Mutating a nanobody against a bacterial thioredoxin family protein

The target is a bacterial thioredoxin family protein: MSIFNLKKEKSTEKKSTGENVSENINKSNSTSCLSIKILGSGCDKCDDLKNNTDEAIKELNINATVEHVEDLVEIVKYGVMSSPALVVNEKVVSLGRVLKKQEVEEILKKYI

The starting nanobody, numbered sequentially along its chain, is: EVQLVESGGGLVQAGGSLRLSCVASGITIANAQLAWYRQPPGNERDWVATIDNLMILYADSVKGRFTVSRDNAKNTLYLQMNSLEPEDTATYYCWDDDNEIWGQGTLVTVSS

Modelled complex:
Amino acid sequence: MSIFNLKKEKSTEKKSTGENVSENINKSNSTSCLSIKILGSGCDKCDDLKNNTDEAIKELNINATVEHVEDLVEIVKYGVMSSPALVVNEKVVSLGRVLKKQEVEEILKKYI
Amino acid sequence: EVQLVESGGGLVQAGGSLRLSCVASGITIANAQLAWYRQPPGNERDWVATIDNLMILYADSVKGRFTVSRDNAKNTLYLQMNSLEPEDTATYYCWDDDNEIWGQGTLVTVSS
Repeated sequence: MSIFNLKKEKSTEKKSTGENVSENINKSNSTSCLSIKILGSGCDKCDDLKNNTDEAIKELNINATVEHVEDLVEIVKYGVMSSPALVVNEKVVSLGRVLKKQEVEEILKKYI
Repeated sequence: EVQLVESGGGLVQAGGSLRLSCVASGITIANAQLAWYRQPPGNERDWVATIDNLMILYADSVKGRFTVSRDNAKNTLYLQMNSLEPEDTATYYCWDDDNEIWGQGTLVTVSS
């Protein structure tokens, strides 16, 4: 039984939708930055995957950010149960394995 | 004991087709993380294709010509090779990523 509400706030505020979209610079160039995350804590396999991913980014000469996420609270937000995991633009693309450089390259090519 | 046994290699003329098989024992191939590699004479072992439950990936040199597939009832991984070129001459290996096991290889020779 909830005891939060002796009295409910009366007015229901409508949620303001929408960000102020202030940027109107439309550039049709391939400099969109990929968001790459390696999920996993304290493992040699995680380090290997990160190294292979860094090498793939360098060889493809692509614009990407790479983050090694080791905080378990952050990791569970992706719903993954196996490490290391590879996440590209918030989409889980690999679970529980160390992708080789060439495998990472083929995955990343789908985004560029 | 996990074992991978490749077969189906042989001599084929350029432009021809060949299907390789990799029969697995000791694992269930349906959920395995598997790959094909090849080693051209006098060269390093090169990645060809990868299959797991999330994706199928191909090296650029074989895209559109090679197709990987699984037959779960026969516990067998296949590599269908079409439009073969002399540069495809190599010993082809099946790889199981989870157990880090190679097959013994099967030789493919493509004559011009």

Every structure and binding effect here is a computational prediction, not an experimental measurement.

The first variant puts glycine in place of the binder's Ala32, a CDR1 residue with no steady target contact. Does this damage predicted binding? It does; predicted binding suffers, and the starting design remains the running best. No reliable pose emerges and the contacts offer no explanation, though glycine may loosen the loop.

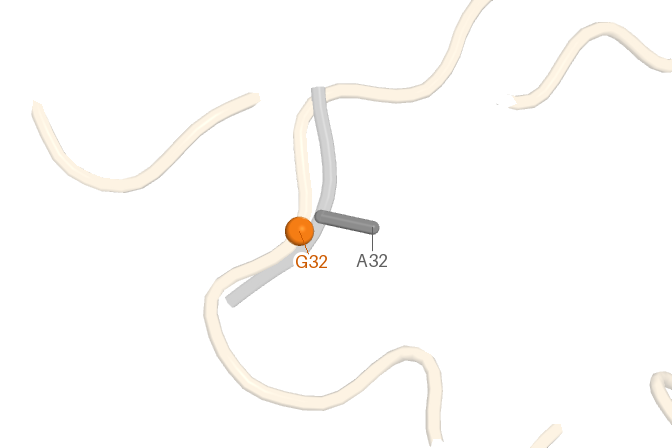
Glycine in place of Ala32, with no target residue near enough to draw; close-ups show old side chains in gray, new ones in orange and target residues in blue. Each close-up shows one of several predicted models, with close polar atoms joined by dashes; the description keeps to bonds found in a majority of the models.

The binder's Leu54, in CDR2, rests against Ser94 on a target strand. Should we prioritize histidine here when choosing binders to make? No; predicted binding falls. Histidine only grazes the target's Leu95, and the binder's Met55 loses its contact with the target's Ile107. A rigid, polar ring probably sits poorly on this largely nonpolar strand.

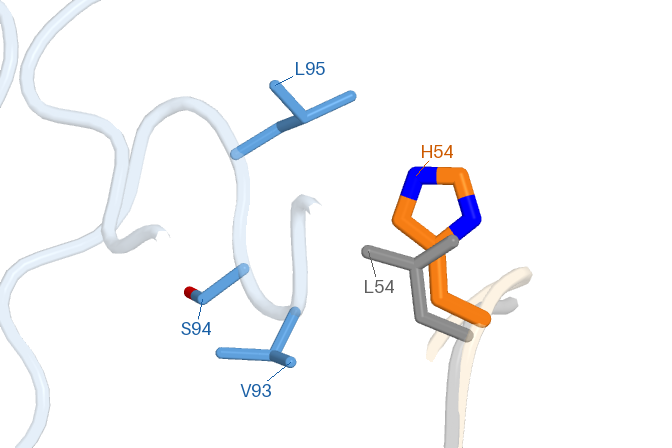
Histidine in place of Leu54, beside the target's Val93, Ser94 and Leu95.

Is the variant with valine in place of the same Leu54 predicted to bind less well than the running best? Yes, weaker binding is predicted, and the pose is uncertain. Valine keeps the hydrocarbon character but is shorter, so it may not reach the target's Ser94.

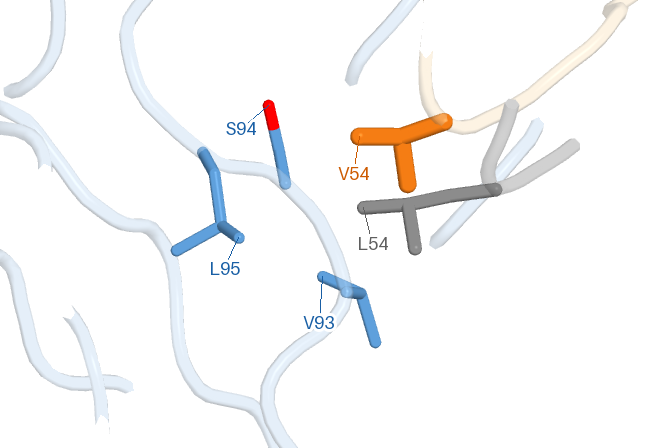
Valine in place of Leu54, with the target's Val93, Ser94 and Leu95.

Now take two CDR2 mutations: asparagine in place of Thr50, which packs against and hydrogen bonds to Glu103 on the target's helix, and arginine in place of Ile56, which brushes the target's Lys110. Should we expect binding to stay intact, or change? The prediction changes, much for the worse, with no dependable pose. Asparagine may misplace the hydrogen bond, or arginine may repel the lysine; the pair cannot tell us which.

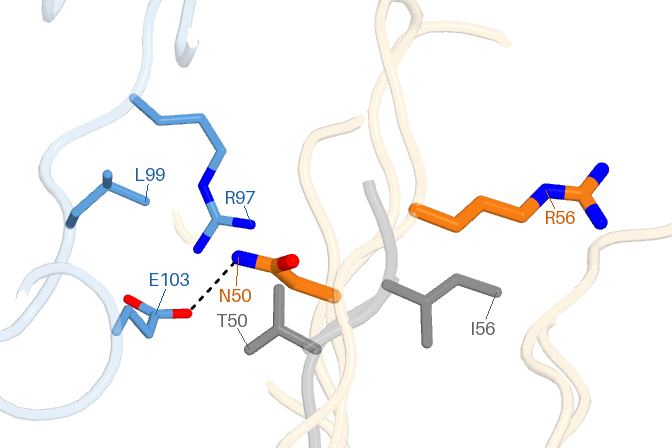
Asparagine in place of Thr50 and arginine in place of Ile56, with the target's Arg97, Leu99 and Glu103.

The binder's Asp97, in CDR3, forms a salt bridge with Arg97 in a target loop. Is glutamate there, together with glycine in place of Leu54 against the target's Ser94, predicted to hold the target more firmly? No, far less firmly in the prediction, and no clear pose appears. Glycine removes a packing side chain while glutamate moves a charge outward, and either could be responsible.

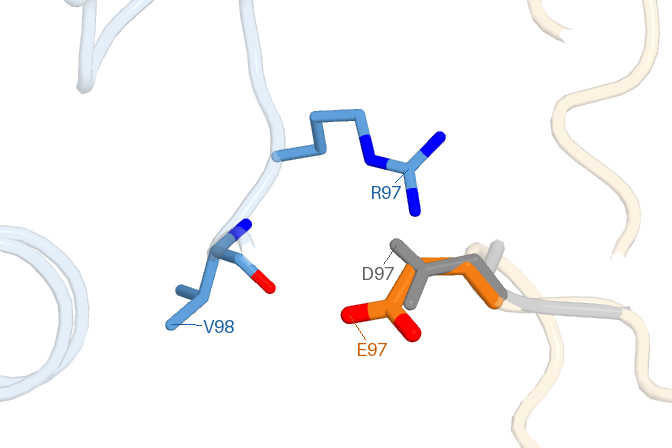
Glutamate in place of Asp97, overlaid on the earlier design's pose, near the target's Arg97 and Val98.

Is methionine in place of Leu54, which touches the target's Ser94, expected to increase affinity? Yes, an increase is expected, and this variant becomes the running best. Methionine lies along the target's Val92, Val93, Ser94 and Leu95. Its long, flexible, nonpolar chain seems able to follow the strand in a way that leucine, valine and histidine cannot.

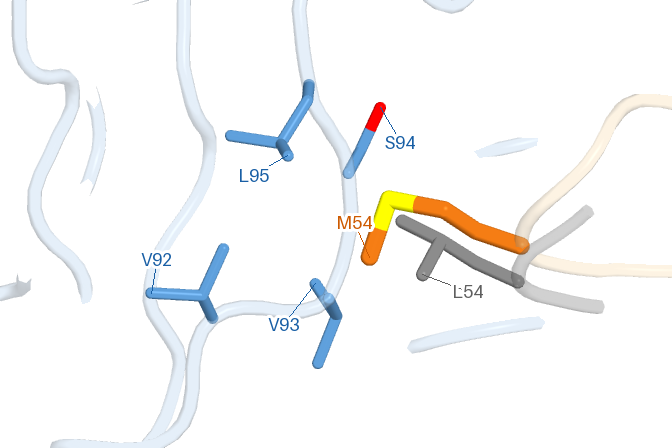
Methionine in place of Leu54, alongside the target's Val92, Val93, Ser94 and Leu95.

With Met54 carried forward, consider two other CDR2 residues. Asp52 pairs with the target's Arg97, and Leu57 leans on the target's helix at Glu103, Glu106 and Ile107. Do leucine in place of Asp52 and valine in place of Leu57 damage modelled binding? They do; predicted binding suffers badly, leaving no trustworthy pose. Losing a charge partner and shortening a packing group are both plausible causes.

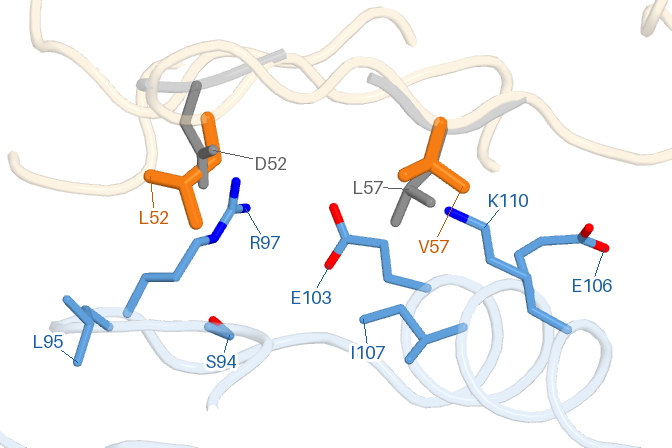
Leucine in place of Asp52 and valine in place of Leu57, overlaid on the earlier pose, with target residues including Arg97, Glu103, Glu106 and Ile107.

Should we prioritize isoleucine in place of the binder's Thr50, the hydrogen bond partner of the target's Glu103? No; predicted binding drops steeply, and the pose is unresolved. Isoleucine branches as threonine does, but is bulkier and has no hydroxyl. That suggests the glutamate needs a small, well-placed hydrogen bond donor beside it.

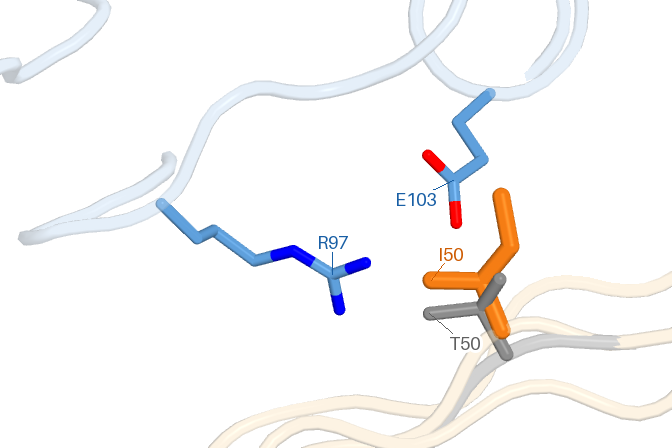
Isoleucine in place of Thr50, overlaid on the earlier pose, with the target's Arg97 and Glu103.

Next come phenylalanine in place of Leu57, on the target's helix, and glutamate in place of Asp97, which packs and pairs with the target's Arg97. Would we anticipate poorer computed binding than the running best gives? Yes, much poorer binding is predicted, without a convincing pose. The ring may crowd the helix, but glutamate also appeared in an earlier unfavorable pair, so we cannot single out either mutation.

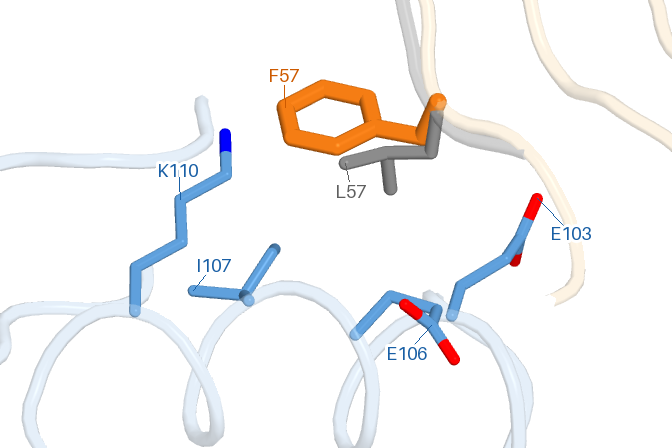
Phenylalanine in place of Leu57, overlaid on the earlier pose, facing the target's Glu103, Glu106, Ile107 and Lys110.

The binder's Met54 covers the target's strand from Val92 to Leu95. Is glutamate in its place expected to leave binding intact, or change it? It changes predicted binding greatly for the worse, and the model settles on no firm pose. Glutamate has similar reach, so length alone seems insufficient: burying a charge against valine and leucine is probably costly.

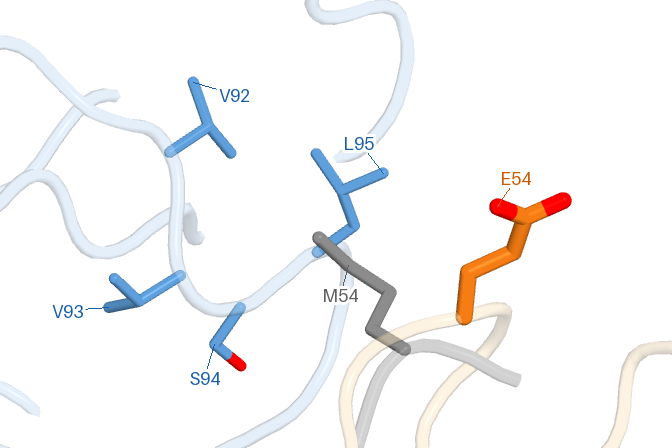
Glutamate in place of Met54, with the target's Val92, Val93, Ser94 and Leu95.

Suppose we put aspartate in place of Thr50, bonded to the target's Glu103, and phenylalanine in place of Tyr58, a CDR2 residue just touching the target's Glu106. Is the target predicted to be held more firmly? No, predicted binding is far weaker, and the pose is in doubt. Aspartate would set one negative charge against another, a likely penalty, although the loss of tyrosine's hydroxyl may also matter.

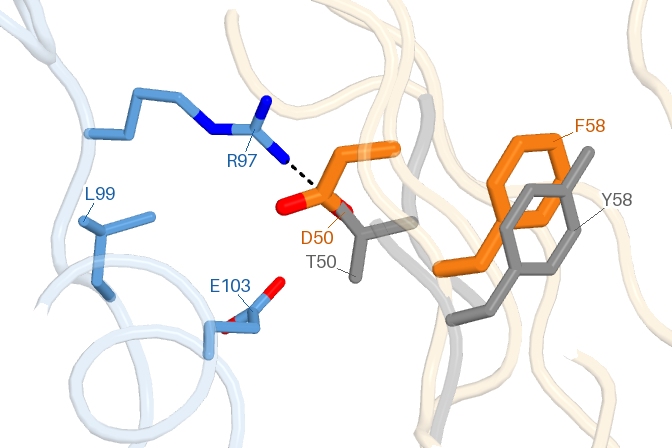
Aspartate in place of Thr50 and phenylalanine in place of Tyr58, with the target's Arg97, Leu99 and Glu103.

The binder's Asp52 and Asp97 both form salt bridges with the target's Arg97. Are isoleucine in place of Asp52 and histidine in place of Asp97 expected to increase affinity? No; a large decrease is expected, with no credible pose. Together they remove both acidic partners of the arginine, which probably accounts for the loss, though their separate shares are unknown.

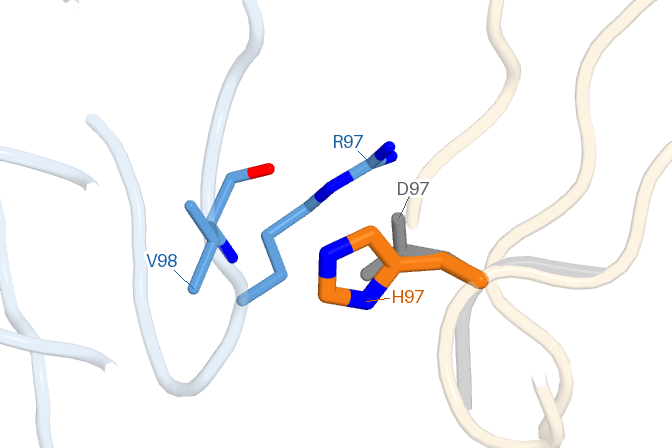
Histidine in place of Asp97, overlaid on the earlier pose, near the target's Arg97 and Val98.

Does methionine in place of the binder's Leu57, which sits against the target's Glu103, Glu106 and Ile107, damage computed binding? It does; predicted binding suffers severely, and the pose becomes unreliable. The swap that helped on the strand does not transfer to the helix. Leucine's compact, forked shape may fit this spot more closely than a flexible chain can.

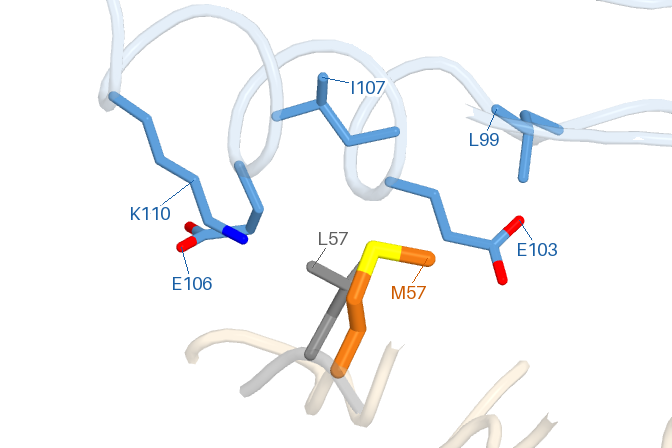
Methionine in place of Leu57, with the target's Leu99, Glu103, Glu106, Ile107 and Lys110.

In CDR1, Gln33 hydrogen bonds to the backbone of the target's Leu95 and lies against its Arg97, while Ala32 makes no steady contact. Should we prioritize tyrosine in place of Gln33 together with glycine in place of Ala32? Yes; predicted binding rises, and both mutations join the running best.

Tyr33 packs against the target's Arg97, Leu99 and Glu103 and hydrogen bonds to that glutamate, while Gly32 skims the arginine. The binder's Asn31 gains a backbone hydrogen bond to the arginine, its Asp98 gains a salt bridge there, and its Asp97 now pairs with the target's Lys100. A ring tipped with a hydroxyl plausibly suits this mixed surface. Glycine alone was unfavorable earlier, but tyrosine is never tried alone, so the gain belongs to the pair.

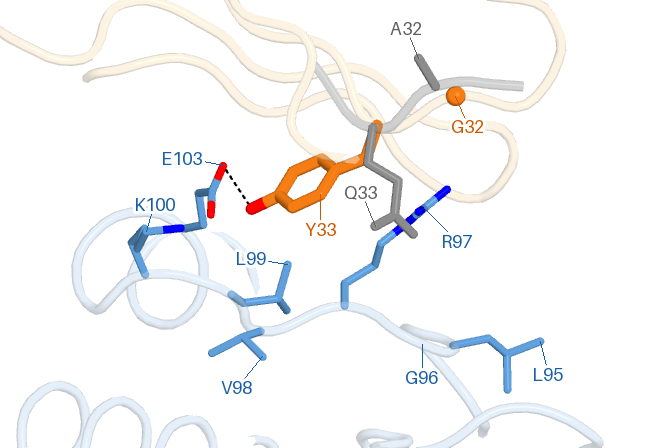
Tyrosine in place of Gln33 and glycine in place of Ala32, with target residues including Leu95, Arg97, Leu99, Lys100 and Glu103.

Is the variant with glutamine in place of the binder's Asp97, now paired with the target's Lys100, expected to bind less well than the running best? Yes, weaker binding is predicted. Glutamine finds a hydrogen bond to the backbone of the target's Val98, but this neutral contact apparently does not repay the lost salt bridge.

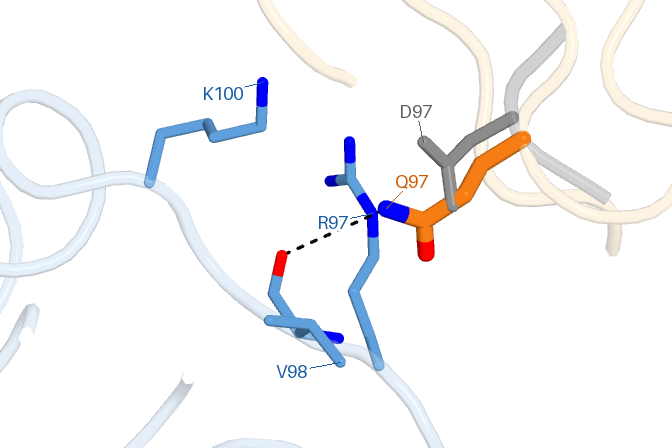
Glutamine in place of Asp97, with the target's Arg97, Val98 and Lys100.

The binder's Met55, in CDR2, nestles against the target's Leu99 and Ile107. Should we expect threonine in its place to leave binding intact, or change it? A change is expected, much for the worse. Threonine makes only a glancing contact with the target's Lys110, and the binder's Asp52 loses its salt bridge to the target's Arg97. A small polar side chain probably leaves the hydrophobic patch unfilled and lets the loop shift.

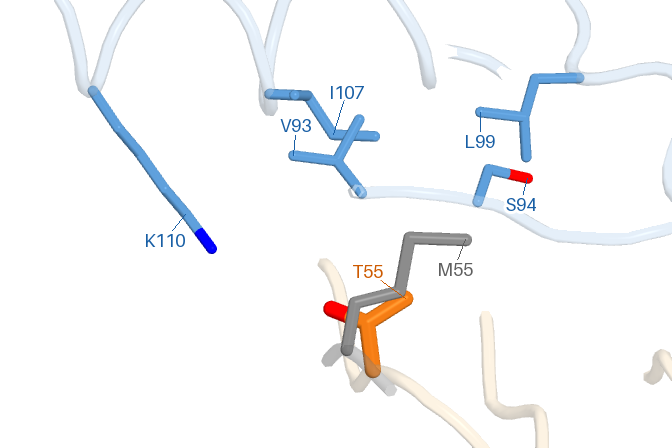
Threonine in place of Met55, with the target's Val93, Ser94, Leu99, Ile107 and Lys110.

Is phenylalanine in place of that same Met55, against the target's Leu99 and Ile107, predicted to hold the target more firmly? Yes, more firmly in the prediction, and it enters the running best. The ring keeps the contact with Leu99 and trades Ile107 for the target's Ser94. A broad nonpolar face seems to fill the space between strand and loop better.

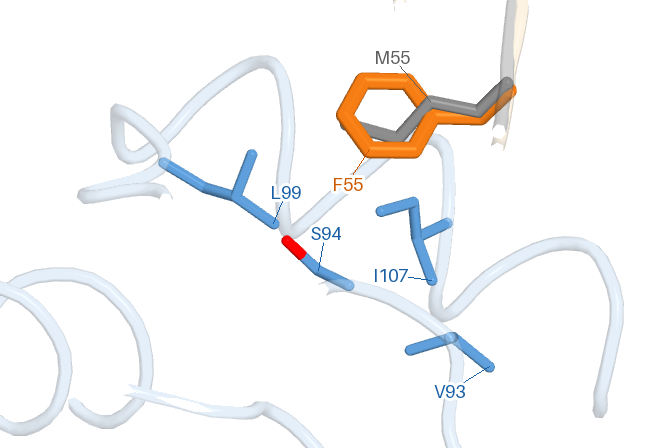
Phenylalanine in place of Met55, with the old binder overlaid on the new pose, beside the target's Val93, Ser94, Leu99 and Ile107.

The best design overall thus carries Gly32, Tyr33, Met54 and Phe55. It is predicted to bind far better than the starting nanobody, with a confidently modelled interface.

Its sequence is: EVQLVESGGGLVQAGGSLRLSCVASGITIANGYLAWYRQPPGNERDWVATIDNMFILYADSVKGRFTVSRDNAKNTLYLQMNSLEPEDTATYYCWDDDNEIWGQGTLVTVSS

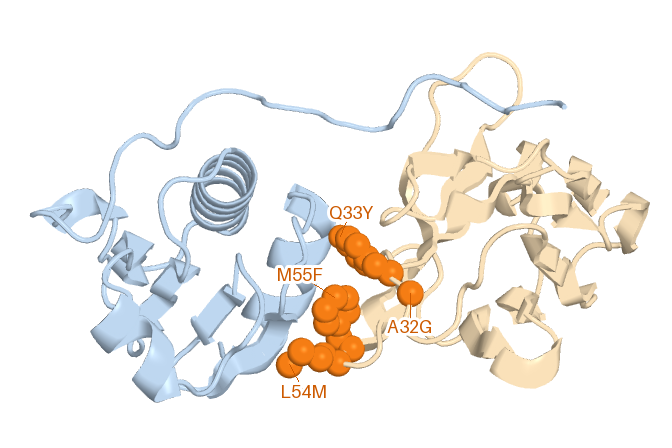
The whole final complex, with the target in pale blue, the binder in pale orange and side chains that differ from the start as orange spheres.

So what does this target want from a binder? Along its strand from Val92 to Leu95 and at its Leu99, the predictions favor generous nonpolar side chains: flexible methionine at binder position 54 and aromatic phenylalanine at 55. Short, polar or charged replacements fare worse there.

At the target's positively charged loop, they favor aspartates, with binder positions 52 and 98 facing Arg97 and position 97 facing Lys100. Tyrosine at 33, accompanied by glycine at 32, spans this loop and the helix.

On the helix, they favor threonine at binder position 50, bonded to the target's Glu103, and leucine at 57; every variant that alters either is far weaker in the prediction. The framework's Trp47 also packs on the helix, and its Asp60 and Lys63 pair with the target's Lys109 and Glu106 respectively, although each also lies near a like charge and none of the three is varied. Above all, the predictions argue against stripping acids from around the target's basic loop, placing charge on its nonpolar strand, or assuming that one hydrophobic side chain can stand in for another.